# Editing a minibinder against a Pseudomonas AlpA protein

The target is an AlpA family phage regulatory protein from Pseudomonas.

Target sequence: MPANSLNEPVEFLRLPAVKLITGLGTTKIYQMAKDGSFPHQVKLGGRSVAWVKSEVLEWNRKQVNRSRGHGLPPPNDQQPMSNQG

Starting binder: SLVGALSPETLELLIEFMAMSLGESKEEVRAELAKMSDEELMKAVRKWLAGIADDLGDPKMRKIYNALKEIEAIYLRMVQ

Backbone model:
């Protein structure tokens, strides 16, 4: 039963999956993880690292909100296709 | 050893990449490398090569990739 499960599942993503679902490249992922603007990797032992899937997906949601008028200034004064036709 | 056979440039690229990928300082990486067997290092290198193979449009990743390939070539000469 879902209510009898210990807690919500923690799922891990390896770097290729993180790149795929975020659209970020390797350098960007590592730089942003270091400066705190992207989830920090988790060490799995044996020099393996992964990212918590829910954290990566939440980061994605924040980017969509930020880009689509959450009320924060956009990074620039333009967006792709910022005007209606 | 494999680490001992690396050029200074290749070793620095390896250390820099390991620090980024593991979220560790260069000091921590150097300590880790000192404890790794050649086989452990080569296993890690192969995983890293697979993980960045689609990022070679980035000059930084291309440089790291080439360094990792050089490490692999050195290792293969040592064991074959």
């Amino acid at each position: 039963m879902p209510a009898n499960s210990l807690n919500e599942p923690v799922e891990f993503l390896r770097l290729p999956a993180v790149k795929l679902i975020t659209g970020l490249g390797t350098t960007k992922i590592y730089q942003m993880a270091k400066d705190g603007s992207f989830p920090h990797q988790v060490k799995l032992g044996g020099r393996s690292v992964a990212w918590v899937k829910s954290e990566v997906l939440e980061w994605n949601r924040k980017q969509v909100n930020r880009s689509r008028g959450h009320g924060l200034p956009p990074p620039n004064d333009q967006q792709p296709m910022s005007n209606q036709g | 050893s494999l680490v001992g056979a690396l050029s200074p440039e290749t070793l620095e690229l390896l250390i820099e990449f390991m620090a980024m990928s593991l979220g560790e300082s260069k000091e921590e990486v150097r300590a880790e490398l000192a404890k790794m067997s050649d086989e452990e290092l080569m296993k890690a290198v192969r995983k890293w090569l697979a993980g960045i193979a689609d990022d070679l449009g980035d000059p930084k990743m291309r440089k790291i990739y080439n360094a990792l390939k050089e490490i692999e070539a050195i290792y293969l000469r040592m064991v074959q």

Every structure and binding outcome here is predicted, not measured.

## Serine 21 to valine, aspartate 58 to histidine

Problem: Is predicted binding better after these two edits, or not?

Solution: Not. It's worse. In the starting binder, Ser21 rests against target Tyr30 and its backbone hydrogen-bonds to target Gln41, while Asp58 hydrogen-bonds to target Thr27. The mutant cannot be placed reliably, and neither edit can be blamed alone. The start remains the current lead.

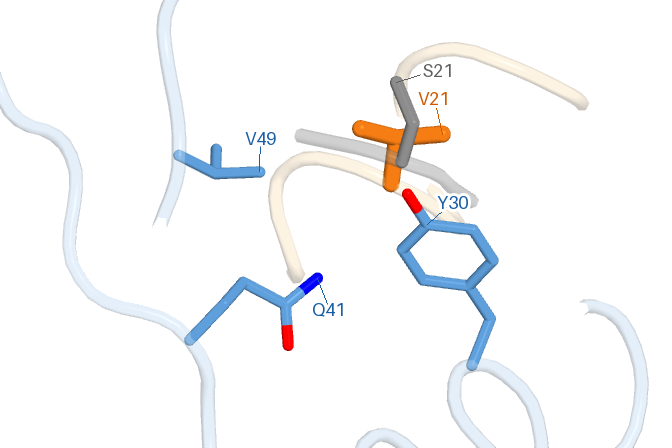
Serine 21 to valine, with the old side chain gray, the new one orange, and target Tyr30, Gln41 and Val49 blue. Only one of the repeated predictions is pictured each time, with dashes for its possible hydrogen bonds; the text follows the consensus of the predictions, so the two can differ.

## Aspartate 55 to tryptophan

Problem: Does aspartate 55 to tryptophan cost us anything in binding?

Solution: Yes, predicted binding drops. From a binder loop, Asp55 forms a salt bridge with target Lys19 and both touches and hydrogen-bonds to target Thr26. Tryptophan leaves no dependable pose, probably because a bulky, uncharged ring suits this polar spot poorly.

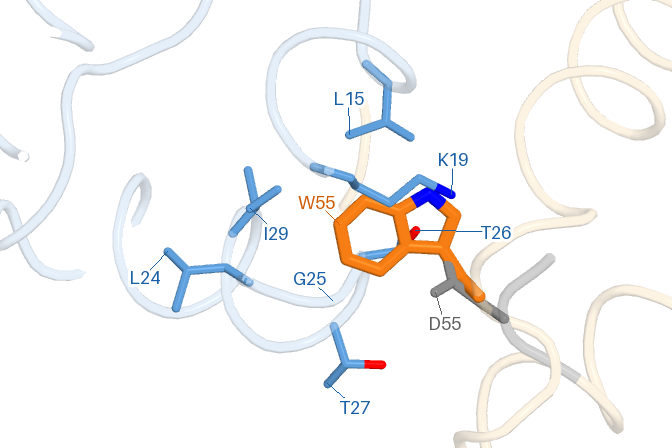
Aspartate 55 to tryptophan, overlaid on the earlier pose near target Lys19, Thr26 and Thr27.

## Leucine 22 to methionine, aspartate 55 to lysine

Problem: What do these edits together predict for target engagement?

Solution: Probably weaker engagement. Binder Leu22, in helix 1, lies against target Arg47 in the current lead, but the mutant's placement is uncertain. Lysine at 55 would put a positive charge beside target Lys19, a plausible cause, though the methionine may also contribute.

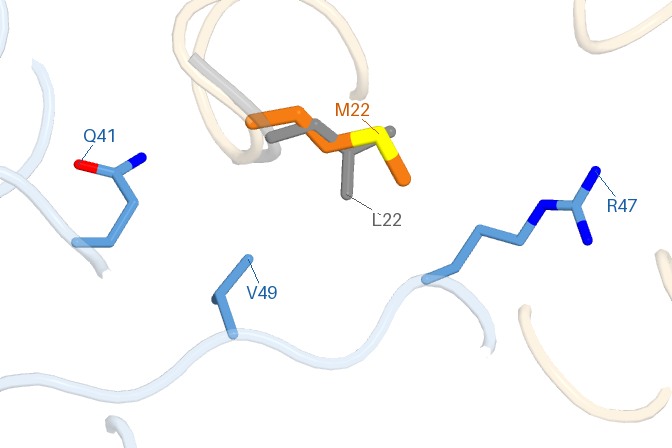
Leucine 22 to methionine, overlaid on the earlier pose near target Gln41, Arg47 and Val49.

## Isoleucine 64 to tyrosine

Problem: Which word fits binding after isoleucine 64 to tyrosine: stronger or weaker?

Solution: Neither; it is predicted to be about equal. Neither side chain keeps steady contact with the target from helix 4. Binder Ser21 gains a hydrogen bond to target Tyr30 without evident benefit, and isoleucine stays.

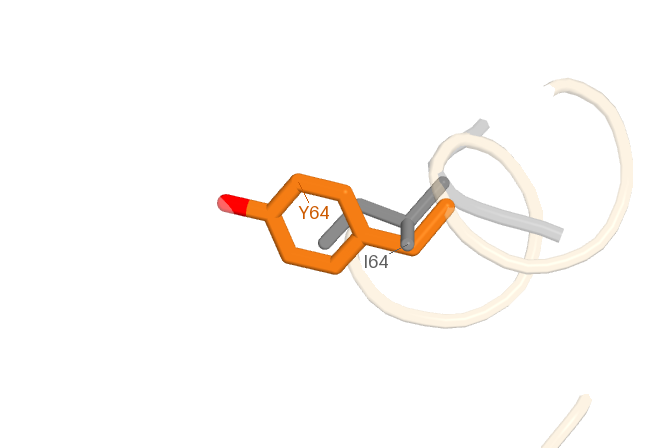
Isoleucine 64 to tyrosine, with no target residue near enough to draw.

## Methionine 20 to arginine

Problem: Is binding better after methionine 20 to arginine, or not?

Solution: Not. It's predicted to be worse. Binder Met20, in helix 1, leans on target Tyr30 and hydrogen-bonds through its backbone to target Gln41. Arginine gives no trustworthy pose, which suggests that the target's ring prefers a nonpolar neighbour to a charged one.

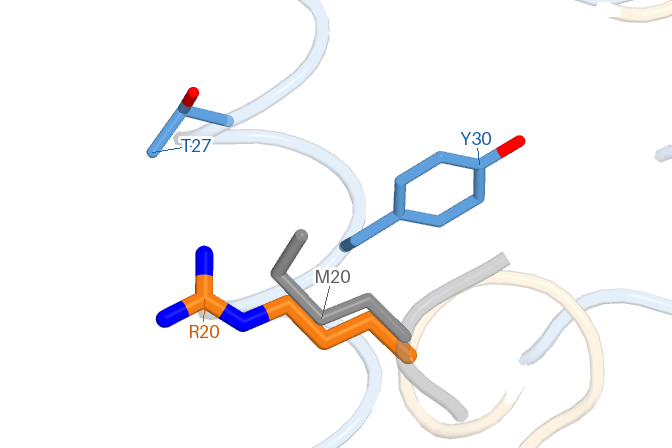
Methionine 20 to arginine, beside target Thr27 and Tyr30.

## Glutamate 32 to arginine

Problem: Does glutamate 32 to arginine cost us any binding?

Solution: No cost; modelled binding holds. Binder Glu32, in helix 2, forms a salt bridge with target Arg47. Arginine instead hydrogen-bonds to the backbone of target Gly46 and sits near the like charge of target Lys43. The bridge seems dispensable, but without a gain the edit is dropped.

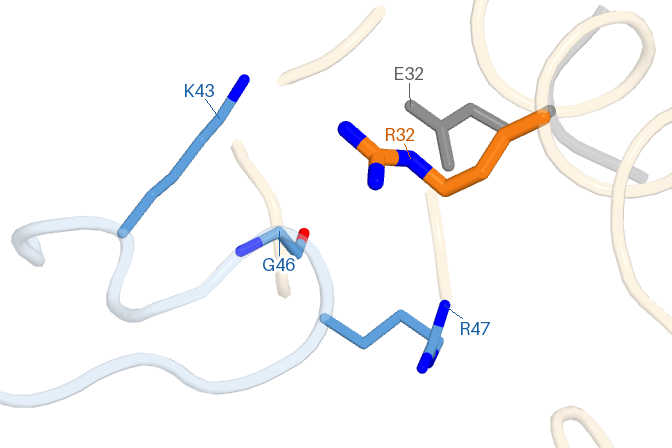
Glutamate 32 to arginine, with target Lys43, Gly46 and Arg47.

## Aspartate 58 to glutamine

Problem: What is the expected consequence of aspartate 58 to glutamine for engagement?

Solution: Probably weaker engagement. The binder's loop residue Asp58 hydrogen-bonds to target Thr27, and with glutamine no convincing complex emerges. A short, charged acceptor may suit that hydroxyl best, which also fits the earlier mutant carrying histidine here.

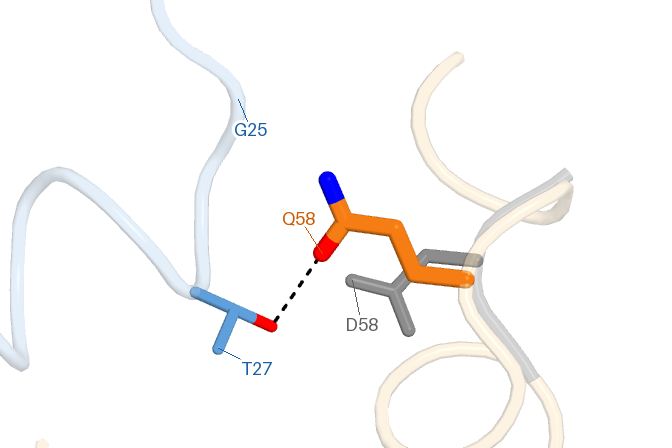
Aspartate 58 to glutamine, near target Gly25 and Thr27.

## Glycine 23 to histidine

Problem: Is binding stronger or weaker with glycine 23 to histidine?

Solution: Neither; it is computed as about equal. Gly23, in a binder loop, only grazes target His40 and Gln41. Histidine settles against His40 and hydrogen-bonds to it, perhaps at some cost to the loop's preferred shape. Glycine stays.

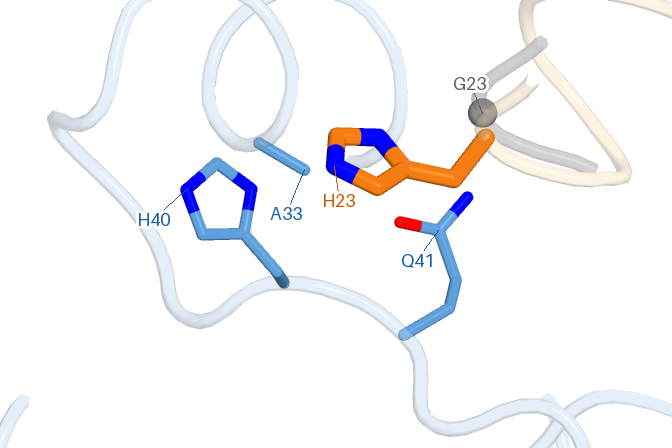
Glycine 23 to histidine, with target Ala33, His40 and Gln41.

## Phenylalanine 17 to tyrosine

Problem: Is predicted binding better after phenylalanine 17 to tyrosine, or not?

Solution: Better, yes, and by a lot. Binder Phe17, in helix 1, sits against target Tyr30. Tyrosine keeps that contact and adds a hydrogen bond to the same residue, while binder Trp48 comes to rest on target Arg47. The added hydroxyl may help seat the binder as a whole. This mutant becomes the current lead.

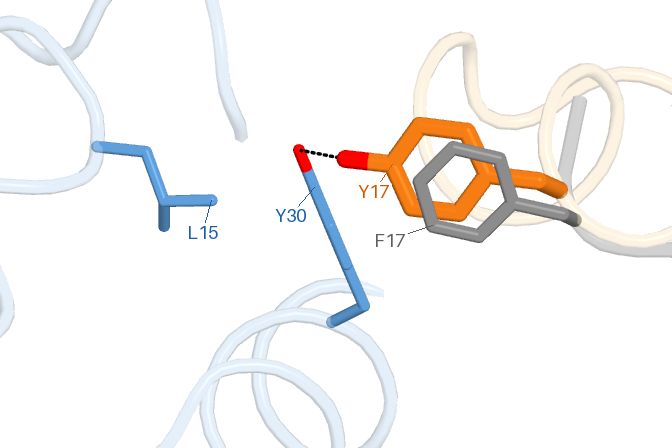
Phenylalanine 17 to tyrosine, beside target Leu15 and Tyr30.

## Glycine 51 to aspartate

Problem: Does glycine 51 to aspartate cost us anything in binding?

Solution: No, it gains a great deal of predicted binding. Binder Gly51, in helix 3, offers only a backbone hydrogen bond to target Lys19. Aspartate keeps it, forms a salt bridge with target Arg14 and nestles against target Leu15. An acid likely complements this basic patch, and it joins Tyr17 in the current lead.

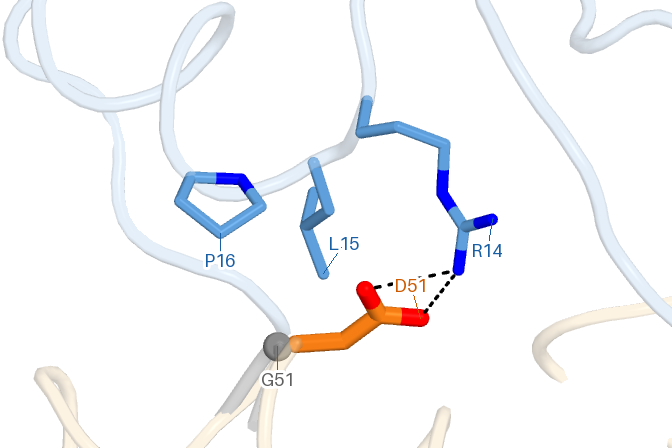
Glycine 51 to aspartate, with target Arg14, Leu15 and Pro16.

## Tryptophan 48 to tyrosine

Problem: What does tryptophan 48 to tyrosine predict for engagement?

Solution: Probably no change. Binder Trp48, in helix 3, lies along target Arg47 and hydrogen-bonds to its backbone, whereas the smaller tyrosine hardly reaches it. Hydrogen bonds gained from the binder's Met20 backbone and Ser21, to target Gln41 and Tyr30 respectively, may compensate. Tryptophan is kept.

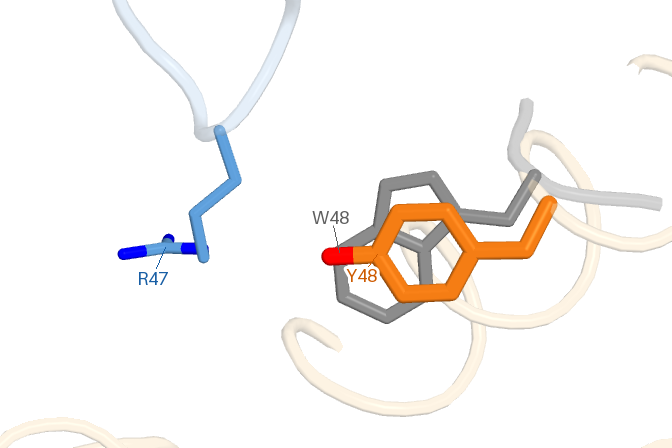
Tryptophan 48 to tyrosine, beside target Arg47.

## Tryptophan 48 to aspartate

Problem: Which word fits binding after tryptophan 48 to aspartate: stronger or weaker?

Solution: Weaker, by prediction. Despite its opposite charge, aspartate makes no lasting contact with target Arg47. The backbone bond from binder Met20 to target Gln41 appears again but is not enough. Since tyrosine is tolerated, aromatic bulk seems to matter here.

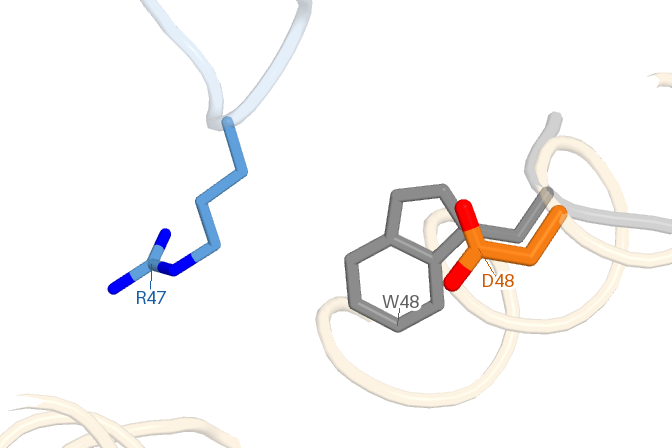
Tryptophan 48 to aspartate, beside target Arg47.

## Glutamate 16 to glutamine, lysine 47 to threonine

Problem: Is predicted binding better after this pair of edits, or not?

Solution: Better, yes. Binder position 16, in helix 1, has no steady target contact either way. In helix 3, Lys47 brushes target Arg14, Gly46 and Ser48, and threonine brushes only Arg14 and Ser48. Binder Tyr17 even loses its packing against target Tyr30, so the contacts don't explain the gain. Removing a positive charge near Arg14 might help, but neither edit is tested alone. Both enter the current lead.

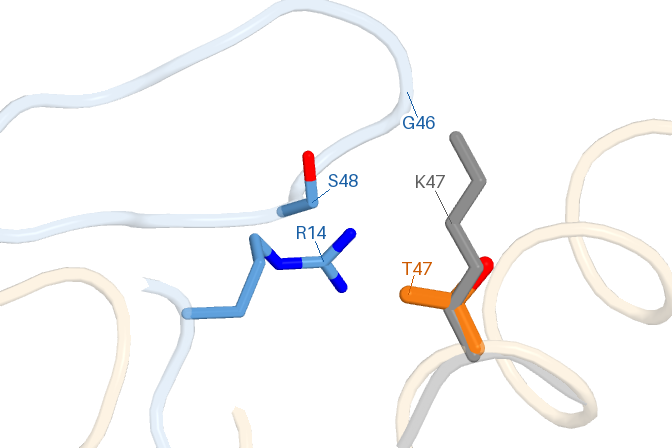
Lysine 47 to threonine, with target Arg14, Gly46 and Ser48.

## Aspartate 55 to asparagine

Problem: Does aspartate 55 to asparagine cost us any binding?

Solution: Yes, modelled binding falls. Binder Asp55 now hydrogen-bonds to both the backbone and side chain of target Thr26; asparagine bonds to target Lys19 and Thr26. Binder Asp51 loses its contacts with target Leu15 and Lys19, although binder Tyr17 and Glu32 regain bonds to target Tyr30 and Arg47. Asparagine is nearly the same size as aspartate, so the negative charge probably matters, consistent with the tryptophan and lysine mutants.

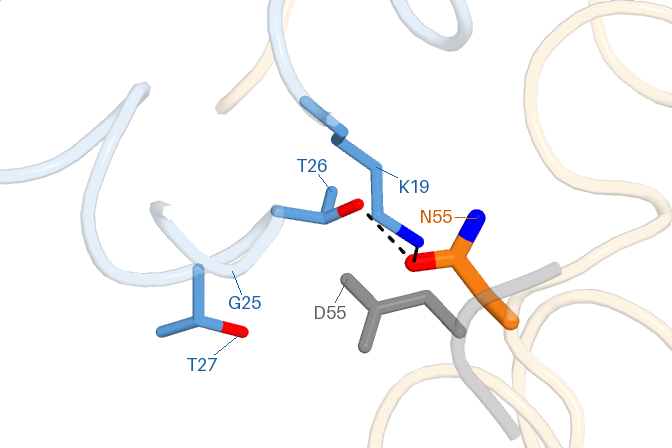
Aspartate 55 to asparagine, near target Lys19, Thr26 and Thr27.

## Tyrosine 17 to phenylalanine, methionine 20 to glutamate

Problem: What consequence for engagement is expected from these two edits?

Solution: Probably weaker engagement. Binder Tyr17 now only skims target Leu15 and Tyr30, while phenylalanine presses against Tyr30. Glutamate, like Met20, contacts that ring, and adds a backbone hydrogen bond to target Gln41. Binder Ser21 also gains a bond to Tyr30. The missing hydroxyl or the charge beside the ring could outweigh these additions, but the two cannot be separated. Neither edit is kept.

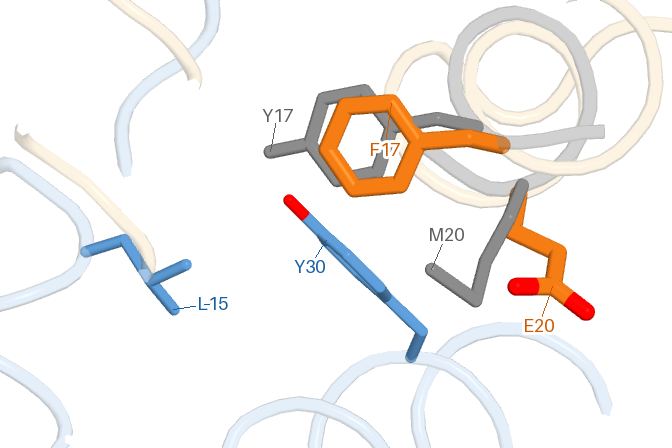
Tyrosine 17 to phenylalanine and methionine 20 to glutamate, with target Leu15 and Tyr30.

## Isoleucine 15 to threonine

Problem: Is binding stronger or weaker with isoleucine 15 to threonine?

Solution: Neither; the prediction is about equal. Neither residue steadily engages the target from this spot in helix 1, which may be why polarity matters little. The current lead keeps isoleucine.

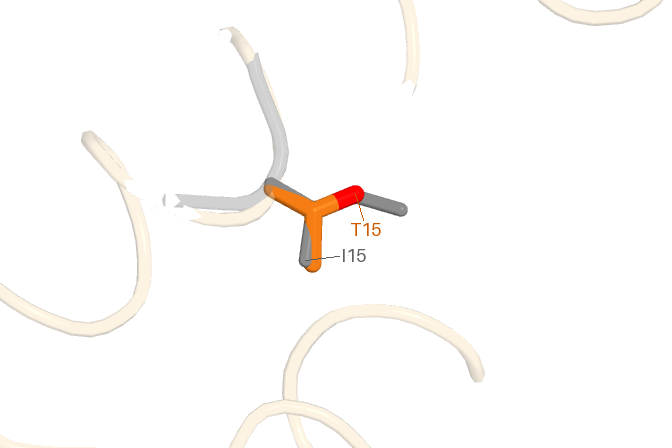
Isoleucine 15 to threonine, with no target residue near enough to draw.

## What this target wants from a binder

The best design carries phenylalanine 17 to tyrosine, glycine 51 to aspartate, glutamate 16 to glutamine and lysine 47 to threonine. It is predicted to bind far better than the start, with a confidently modelled interface.

Final binder: SLVGALSPETLELLIQYMAMSLGESKEEVRAELAKMSDEELMKAVRTWLADIADDLGDPKMRKIYNALKEIEAIYLRMVQ

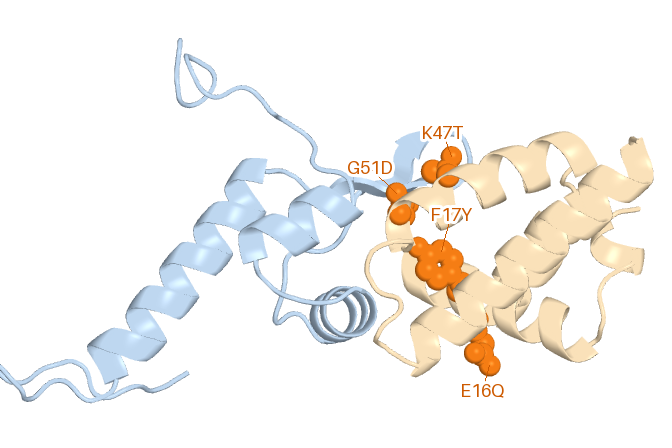
The final complex, with the target pale blue, the binder pale orange and side chains that differ from the start as orange spheres.

The predictions favor short acidic side chains facing the target's basic residues and threonines. Binder Asp51 and Asp54 pair with target Arg14 and Lys19, while binder Asp55 and Asp58 hydrogen-bond to target Thr26 and Thr27.

Near target Tyr30, they favor tyrosine at binder position 17, although its direct contact fades in the final model, and nonpolar methionine at 20, alongside Ser21. Against target Arg47, they favor an aromatic ring at 48, accompanied by Leu22 and Met36. Binder Glu24 pairs with target Lys43 and binder Met61 rests on target Thr26, though these two, like Met36 and Asp54, are never varied.

The predictions argue against replacing Asp55 or Asp58, charging position 20 or shrinking 48 to aspartate. Extra contacts alone, as with histidine at 23, do not ensure better predicted binding.